A patch of nonpolar side chains bordered by charged ones poses a double problem for a binder: it has to cover the greasy surface while compensating any charges it cuts off from water. Large ribosomal subunit protein uL22 from Desulfatibacillum aliphaticivorans presents such a site, and the binder here is a 115-residue nanobody. All structures and binding effects below are computed, and none has been measured.

Target sequence: MQVKATAKYMRVSPQKVRKVADAVKGKPVEAGLNVLQFMPQKSAAMIAKVIRSAVANAEVGGVDVDDLVIKGVIADQGPTLKRFRARAQGRGARILKRTSHITVVLEQ

Starting nanobody: QLQLVESGGGLVQAGGSMRLSCAASRNIAKSIMGWHRQAPGKQRELVAKIDGTVTDYADSVKGRFTISRDNTKNTVYLQMNSLKVEDTAVYYCAAEYPLLELKYWGQGTQVTVSS

Computed backbone of the complex, before any changes:
């Protein structure tokens, strides 16, 4: 039985998400969350939040949370945001900010 | 979903003893278990908690109450000795998974201490 949650439009690139995702794939949920809490990357906190959302979905569906394993963390490309940022000496620059849709899949 | 059922409450005379039990519907070894109480007209307060083997108690019950658990029975106990009238309250069992941000409550059991 699989349960999932998706967070869309996260301000982090898919590449950064996938690097952190590999650290938790296949782990029991609590073990994965332990790993994430000590990682400094912004994406680690984002993935942890999506995992907790997936656990909440599992609880609503009557699944025992102690048996949940992180089957996968999927990063899909979201929209790329274009930002203007002022630079020294009066010149401006366009900065590209990538986004991700993060899906966590839990399995019992 | 984890369910908690308290038992063992009732009427007891001051100075007496009583043991509360909290039966869990599944394994609770990974959770932080606790007992809270709410007297009429007062806010619910923590009485005791157990995290692994580490216990903590409210000052008002130290030396009189003991929390313990039996993981083979998925049960948590509160041994209450030297009971006082002010211990009269509804006692609630709680289970907490901080990393998951989940907390579960039982329905409560009434403890009444008469003088």
């Amino acid at each position: 039985m699989q349960v999932k949650a998706t967070a869309k439009y996260m301000r982090v690139s898919p590449q950064k998400v996938r690097k952190v995702a590999d650290a938790v794939k296949g782990k029991p949920v609590e073990a994965g969350l332990n790993v994430l809490q000590f990682m400094p990357q912004k994406s680690a906190a984002m993935i942890a939040k999506v995992i907790r959302s997936a656990v909440a979905n599992a609880e609503v569906g009557g699944v025992d949370v102690d048996d949940l394993v992180i089957k996968g963390v999927i990063a899909d490309q979201g929209p790329t945001l274009k930002r203007f940022r002022a630079r020294a000496q009066g010149r401006g620059a366009r900065i590209l900010k990538r986004t991700s849709h993060i899906t966590v899949v839990l399995e019992q | 979903q984890l369910q908690l059922v308290e038992s063992g409450g009732g009427l007891v005379q001051a100075g007496g003893s009583m043991r509360l039990s909290c039966a869990a519907s599944r394994n609770i070894a990974k959770s932080i278990m606790g007992w809270h109480r709410q007297a009429p007209g007062k806010q619910r307060e923590l009485v005791a908690k157990i995290d692994g083997t580490v216990t903590d108690y409210a000052d008002s019950v130290k030396g009189r109450f003991t929390i313990s658990r039996d993981n083979t029975k998925n049960t948590v106990y509160l041994q209450m000795n030297s009971l006082k009238v002010e211990d009269t309250a509804v006692y609630y069992c709680a289970a907490e998974y901080p990393l998951l941000e989940l907390k579960y409550w039982g329905q409560g059991t009434q403890v009444t201490v008469s003088s």

Numbering runs sequentially along each chain and follows no antibody scheme. The mostly helical target site combines nonpolar Val29, Leu33, Val55 and Val65 with acidic Glu30, Glu59, Asp64 and Asp66 and basic Arg52.

In the starting binder, Arg26 of the CDR1 loop forms salt bridges with Glu59, Asp64 and Asp66. In the CDR3 loop, Leu100 and Leu102 rest against the target's Val65, Glu101 and the backbone of Leu99 engage Arg52, and Tyr104 hydrogen-bonds to Glu59. Every change is made in the binder.

What does Leu100→Lys in CDR3 do to the starting design?

Prediction: The change is computed to be unfavorable. Leucine lies against the target's Glu30, Val55 and Val65. Lysine touches Val29 and Val55, forms salt bridges with Glu30 and Asp66, and hydrogen-bonds to the Val65 backbone. These new bonds apparently fail to repay the cost of bringing a charge among valines.

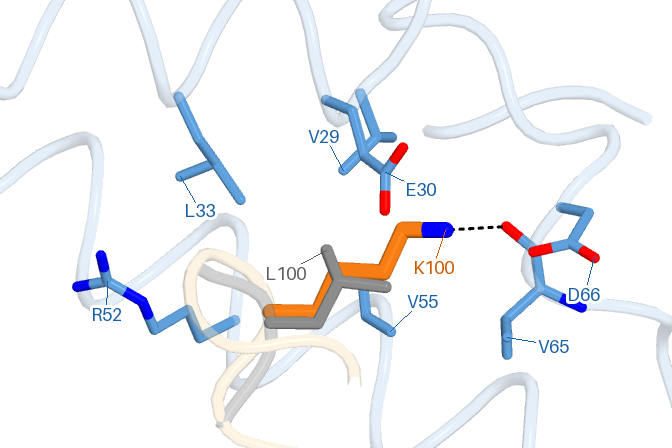
Leu100→Lys, with the old side chain in gray, the new one in orange, and target residues including Glu30, Val55 and Asp66 in blue. These views use one predicted model apiece and draw its polar contacts as dashes; only those that persist from model to model count as bonds in the text.

How does the neighboring change Leu99→Gln fare?

Prediction: It is computed to be strongly unfavorable. Leu99 hydrogen-bonds through its backbone to the target's Arg52, whereas the glutamine candidate cannot be placed reliably on the target. Glutamine has the same backbone, so that bond does not explain the loss.

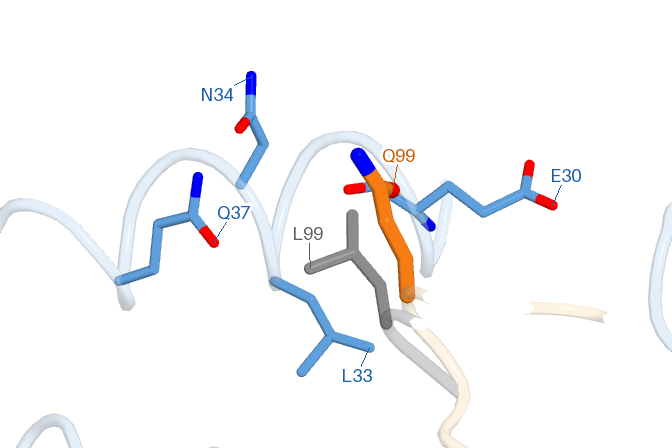
Leu99→Gln, with target residues Glu30, Leu33, Asn34 and Gln37.

What follows from Asn27→Ala in CDR1 together with Leu100→Ile and Leu102→Tyr?

Prediction: This combination is computed to be very unfavorable. Asn27 only grazes the target's Asp66, while both leucines contact Val65. The candidate has no dependable bound structure. A differently branched side chain or a bulky ring may fit the valines poorly, but the three effects cannot be separated.

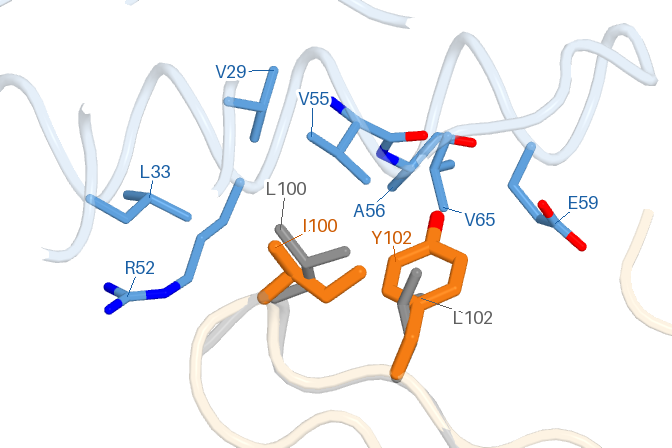
Leu100→Ile and Leu102→Tyr, with target residues including Val55, Glu59 and Val65.

How do Glu101→Gly and Tyr104→Trp, both in CDR3, affect the design?

Prediction: The pair is computed to be favorable and is carried forward. Glycine gives up a salt bridge with the target's Arg52, while tryptophan keeps tyrosine's hydrogen bond and packing with Glu59. Elsewhere, binder residues Tyr97 and Leu99 gain contacts with Glu30 as Leu100 loses its own, and Leu102 reaches Val55. The larger ring, a more flexible loop, or both may contribute.

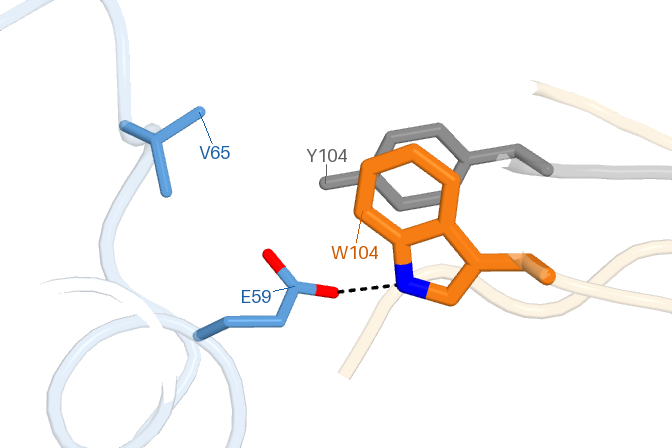
Tyr104→Trp, with target residues Glu59 and Val65.

What happens when this new design receives Arg26→Leu and Leu100→Asp?

Prediction: The result is computed to be strongly unfavorable. The changes remove arginine's pairing with the target's Glu59 and Asp64 and put a carboxylate where leucine meets Val55 and Val65. No reliable complex emerges. Burying that charge is a plausible cost, though neither change is tested alone here.

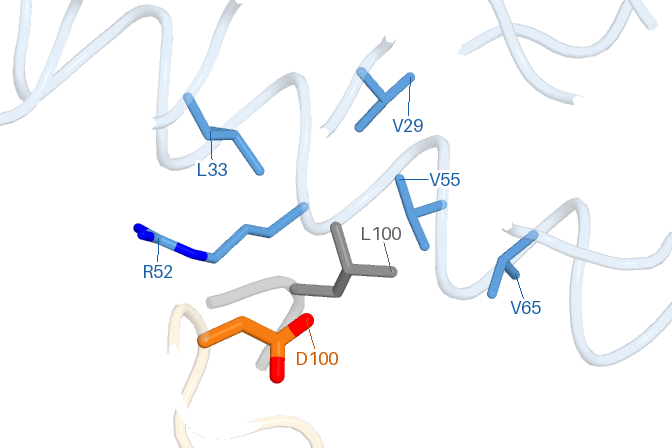
Leu100→Asp laid onto the earlier design's pose, with target residues including Val55 and Val65.

Where do Lys30→Arg in CDR1 and Trp104→Tyr leave the design?

Prediction: Together they are computed to be unfavorable. Arginine settles against the target's Asp66, which lysine hardly reaches, and tyrosine retains the contacts with Glu59. The target's Glu30 loses its contacts with binder residues Tyr97 and Leu99 and regains Leu100, suggesting that CDR3 sits differently.

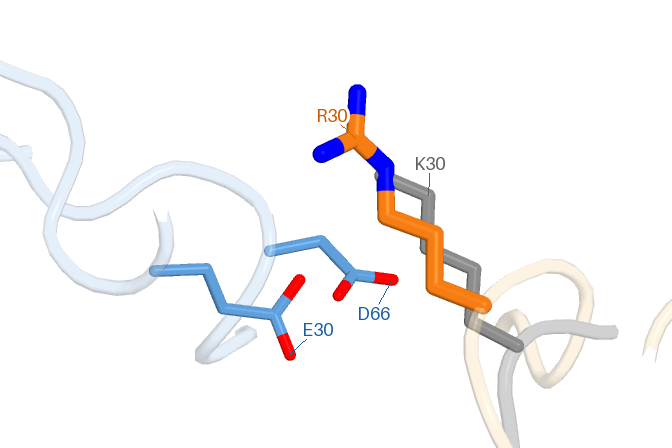
Binder Lys30→Arg, with target residues Glu30 and Asp66.

What is the effect of Tyr97→Phe, Leu100→Arg and Leu102→Asp in CDR3?

Prediction: The set is computed to be highly unfavorable. Phenylalanine lacks the hydroxyl with which Tyr97 can bond to the target's Glu30 and Asp66, and charged residues replace both leucines covering Val55 and Val65. Any of these could hurt, and the candidate's placement is too uncertain to say which does.

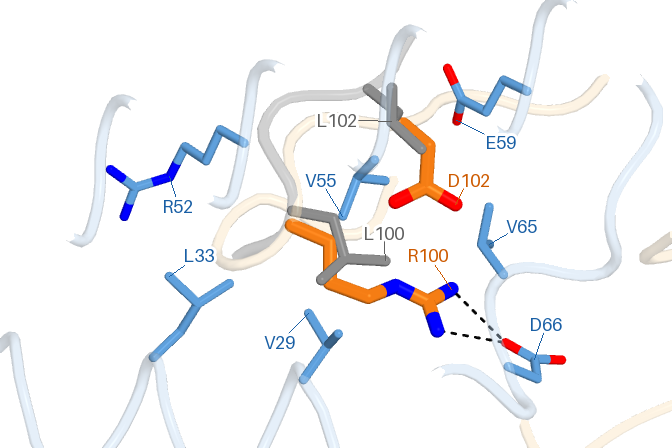
Leu100→Arg and Leu102→Asp, with target residues including Val55, Glu59 and Val65.

How does a candidate with Lys30→Arg, Leu100→Phe and Leu102→Met compare with the best design so far?

Prediction: It is computed to be unfavorable by a wide margin. Arginine gains salt bridges with the target's Glu30 and Asp66, and phenylalanine adds Val29 and Leu33 to leucine's contacts. Methionine keeps Val55 but trades Ala56 and Val65 for Glu59. These contacts do not readily explain the loss, although the new CDR3 side chains may be an awkward shape for the patch.

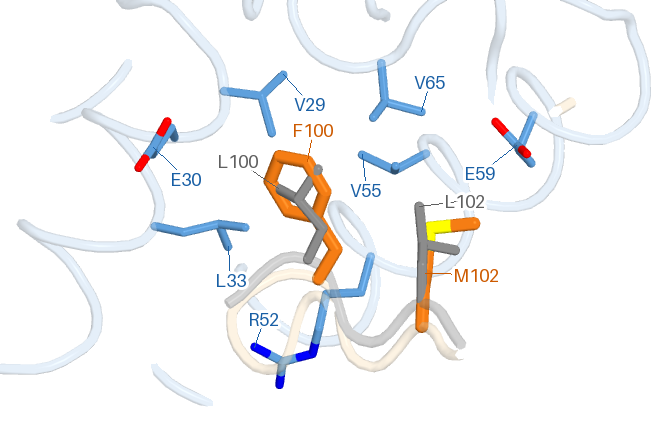
Leu100→Phe and Leu102→Met, with target residues including Val29, Leu33, Val55 and Val65.

What does Trp104→Tyr do by itself?

Prediction: Alone, it is computed to be unfavorable. Either ring lies against the target's Glu59 and hydrogen-bonds to it, but with tyrosine, binder residues Tyr97 and Leu99 again lose their contacts with Glu30. Tryptophan may help position the rest of the loop, and its removal could account for the earlier result alongside Lys30→Arg.

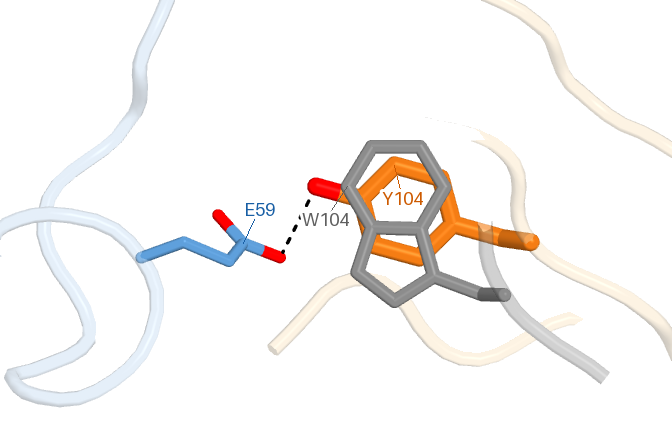
Trp104→Tyr, with target residue Glu59.

What comes of combining Lys30→Arg, Tyr97→Arg and Gly101→Tyr?

Prediction: The trio is computed to be favorable, making this the best design so far. Binder Arg30 forms a salt bridge with the target's Asp66, and Arg97 replaces hydrogen bonds to Glu30 and Asp66 with salt bridges. Tyr101 leans on Arg52, which glycine scarcely touches. Binder Leu99 also gains Asn34, while Leu100 loses Val55. Charge matching and added packing are both plausible reasons, with neither isolated.

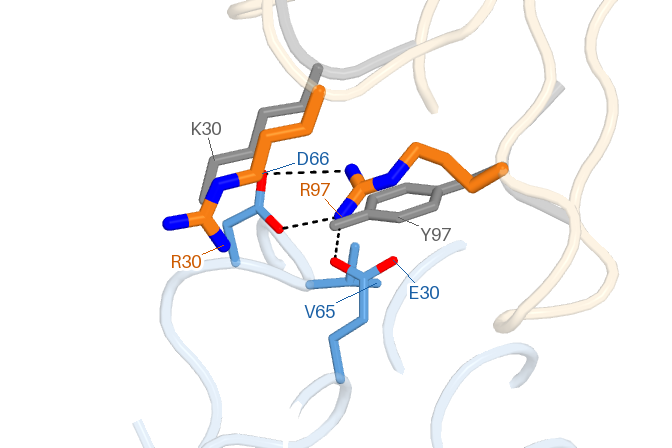
Binder changes Tyr97→Arg and Lys30→Arg, with target residues Glu30 and Asp66.

With those changes in place, how does Arg26→Leu fare?

Prediction: This change is computed to be favorable and is kept. Arginine's salt bridges with the target's Glu59 and Asp64 give way to faint leucine contacts with the Gly62, Val63 and Asp64 loop, and binder Leu102 eases away from Val55. The contacts do not explain the gain, though exposed salt bridges often contribute little because water competes for both partners.

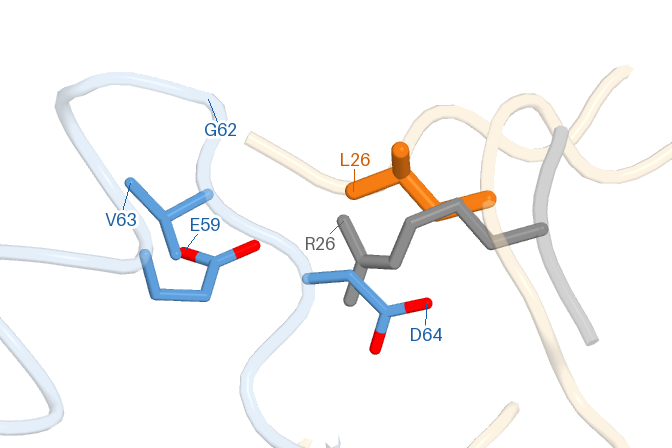
Arg26→Leu, with target residues Glu59, Gly62, Val63 and Asp64.

What results from Asn27→Tyr, Leu99→Glu and Trp104→Phe?

Prediction: These changes are computed to be strongly unfavorable. Asn27 has only glancing contacts, but Leu99 sits against the target's Glu30 and Leu33, and Trp104 donates a hydrogen bond to Glu59. The candidate yields no trustworthy arrangement. Glutamate may be repelled by Glu30, and the phenylalanine ring has no donor to offer Glu59.

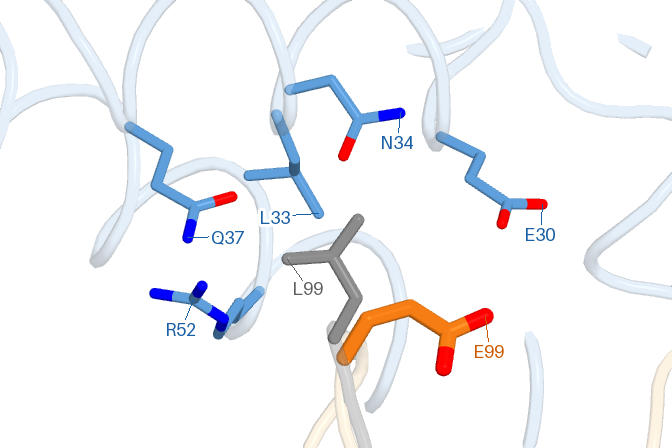
Leu99→Glu, with target residues including Glu30, Leu33 and Arg52.

How does the design respond to Tyr101→Gly and Trp104→Tyr?

Prediction: The outcome is computed to be unfavorable. Glycine loses the packing against the target's Arg52. Tyr104 maintains the Glu59 contacts, but binder Gln1 loses its backbone hydrogen bond to that residue. Binder Leu102 gains packing with Val55 and Val65, apparently too little to compensate.

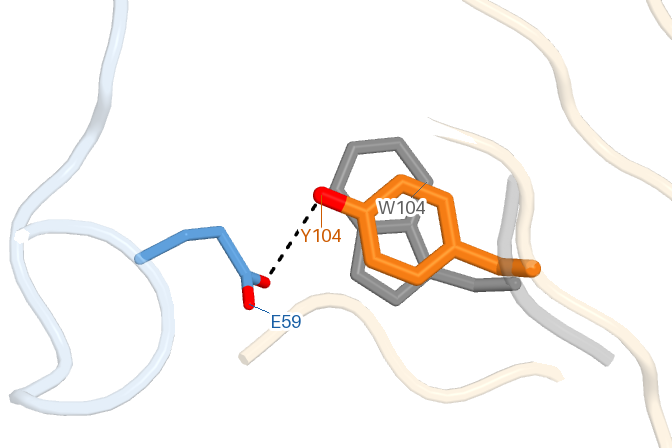
Trp104→Tyr beside the target's Glu59.

What do Leu26→Lys, Arg30→Lys and Trp104→Asn do together?

Prediction: Their joint effect is computed to be very unfavorable. Lys26 loses leucine's light touch on the target loop, Lys30 pairs with Asp66 but no longer with Glu30, and Asn104 makes no lasting contact. The target's Glu59 thus loses the ring, along with hydrogen bonds to the backbone of binder Gln1 and Leu2, which may explain much of the decline.

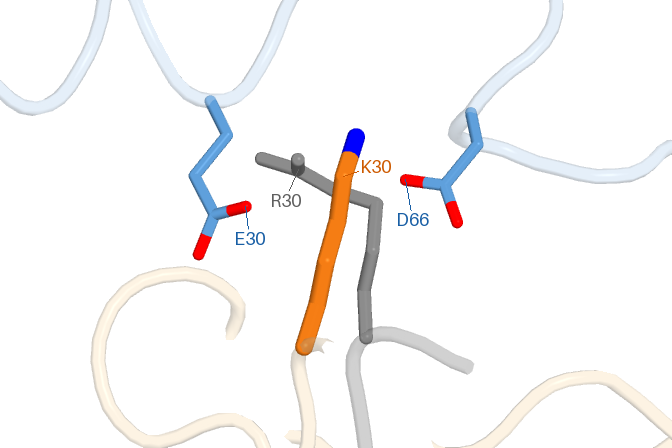
Binder Arg30→Lys, with target residues Glu30 and Asp66.

What about Asn27→Ser with Leu102→Asp?

Prediction: This pair is computed to be highly unfavorable. Serine loses asparagine's marginal contacts. Leu102 only brushes the target's Val55, Glu59 and Val65, but aspartate puts a negative charge close to Glu59. Binder residues Gln1, Leu2 and Leu100 also lose contacts. Repulsion is the likely cause, though it is not isolated.

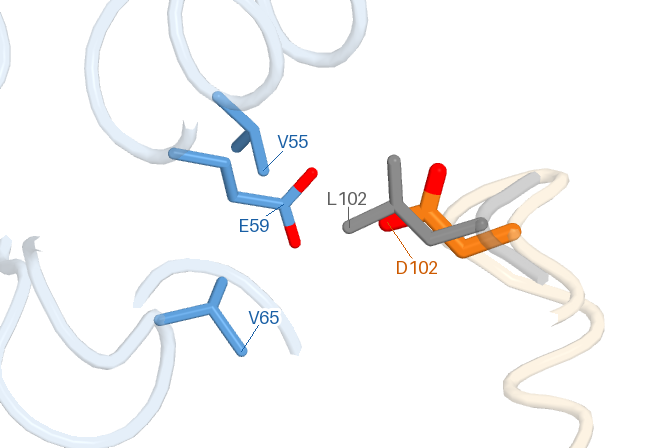
Leu102→Asp, with target residues Val55, Glu59 and Val65.

How does Leu100→Asp fare as a single change?

Prediction: It is computed to be strongly unfavorable. Leucine nestles against the target's Glu30 and Val65, and with aspartate the binder finds no convincing position. A carboxylate here probably pays twice, shedding water beside a valine and approaching another acid.

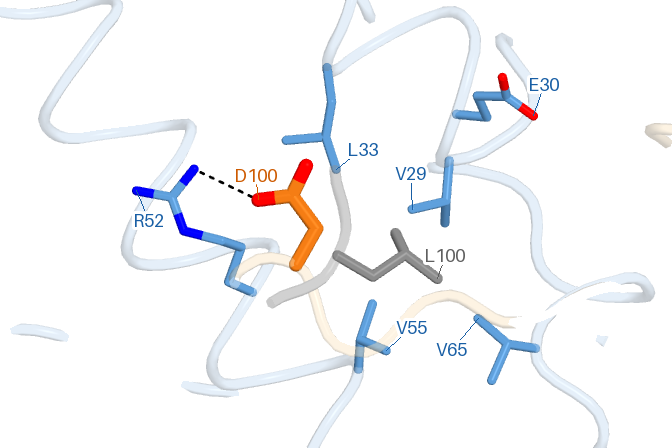
Leu100→Asp, with target residues including Glu30, Val55 and Val65.

What effect does Leu99→Met have?

Prediction: The change is computed to be roughly neutral, and leucine stays. Methionine reproduces the packing with the target's Glu30 and Leu33 and the backbone hydrogen bond to Arg52. Set beside the glutamine result, this suggests that nonpolar character matters more here than exact shape.

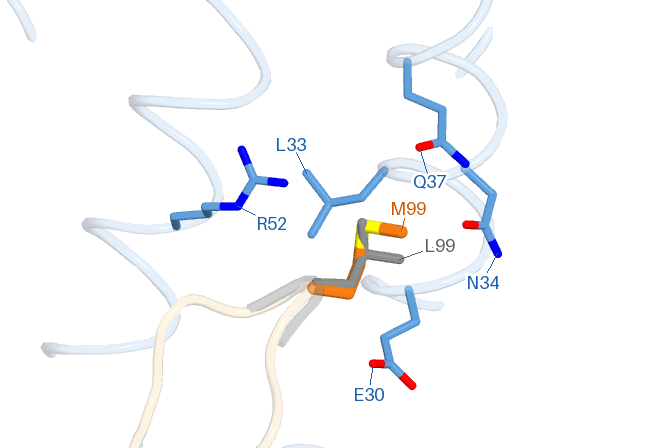
Leu99→Met, with target residues including Glu30, Leu33 and Arg52.

The best design overall carries Arg26→Leu, Lys30→Arg, Tyr97→Arg, Glu101→Tyr and Tyr104→Trp. Its binding is computed to be far more favorable than that of the start, and its interface is modelled with confidence.

Final nanobody: QLQLVESGGGLVQAGGSMRLSCAASLNIARSIMGWHRQAPGKQRELVAKIDGTVTDYADSVKGRFTISRDNTKNTVYLQMNSLKVEDTAVYYCAAERPLLYLKWWGQGTQVTVSS

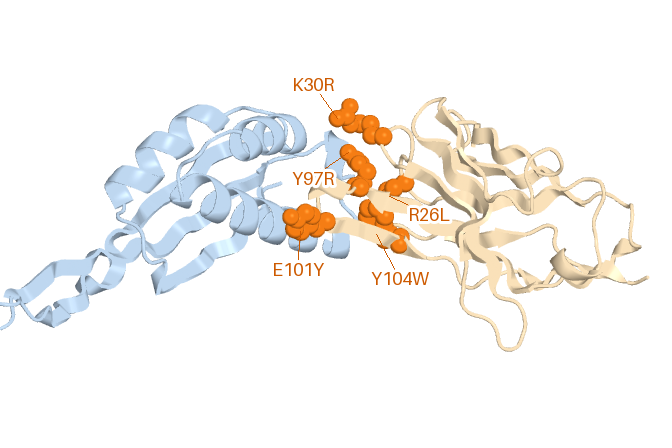
The final complex, with the target in pale blue, the binder in pale orange, and side chains that differ from the start as orange spheres.

Against this target, the predictions favor a nonpolar stretch of CDR3 with positive charge beside it. Binder position 99 takes leucine or methionine against the target's Glu30 and Leu33. Leucine does best among the residues tried at 100 and 102, although 102 is never changed alone. Arginines at 30 and 97 pair with the target's Glu30 and Asp66, and tyrosine at 101 covers Arg52, with these three supported as a group. Tryptophan is preferred to tyrosine at 104, where it joins the backbone of framework residues Gln1 and Leu2 in holding Glu59. At 26, leucine is preferred to arginine.

The predictions argue against polar side chains at 99, charge of either sign at 100, an acid at 102 and a smaller side chain at 104. They also give no automatic reward for extra salt bridges, favoring positive charges that reach the target's Glu30 and Asp66 while leaving the CDR3 leucines in place.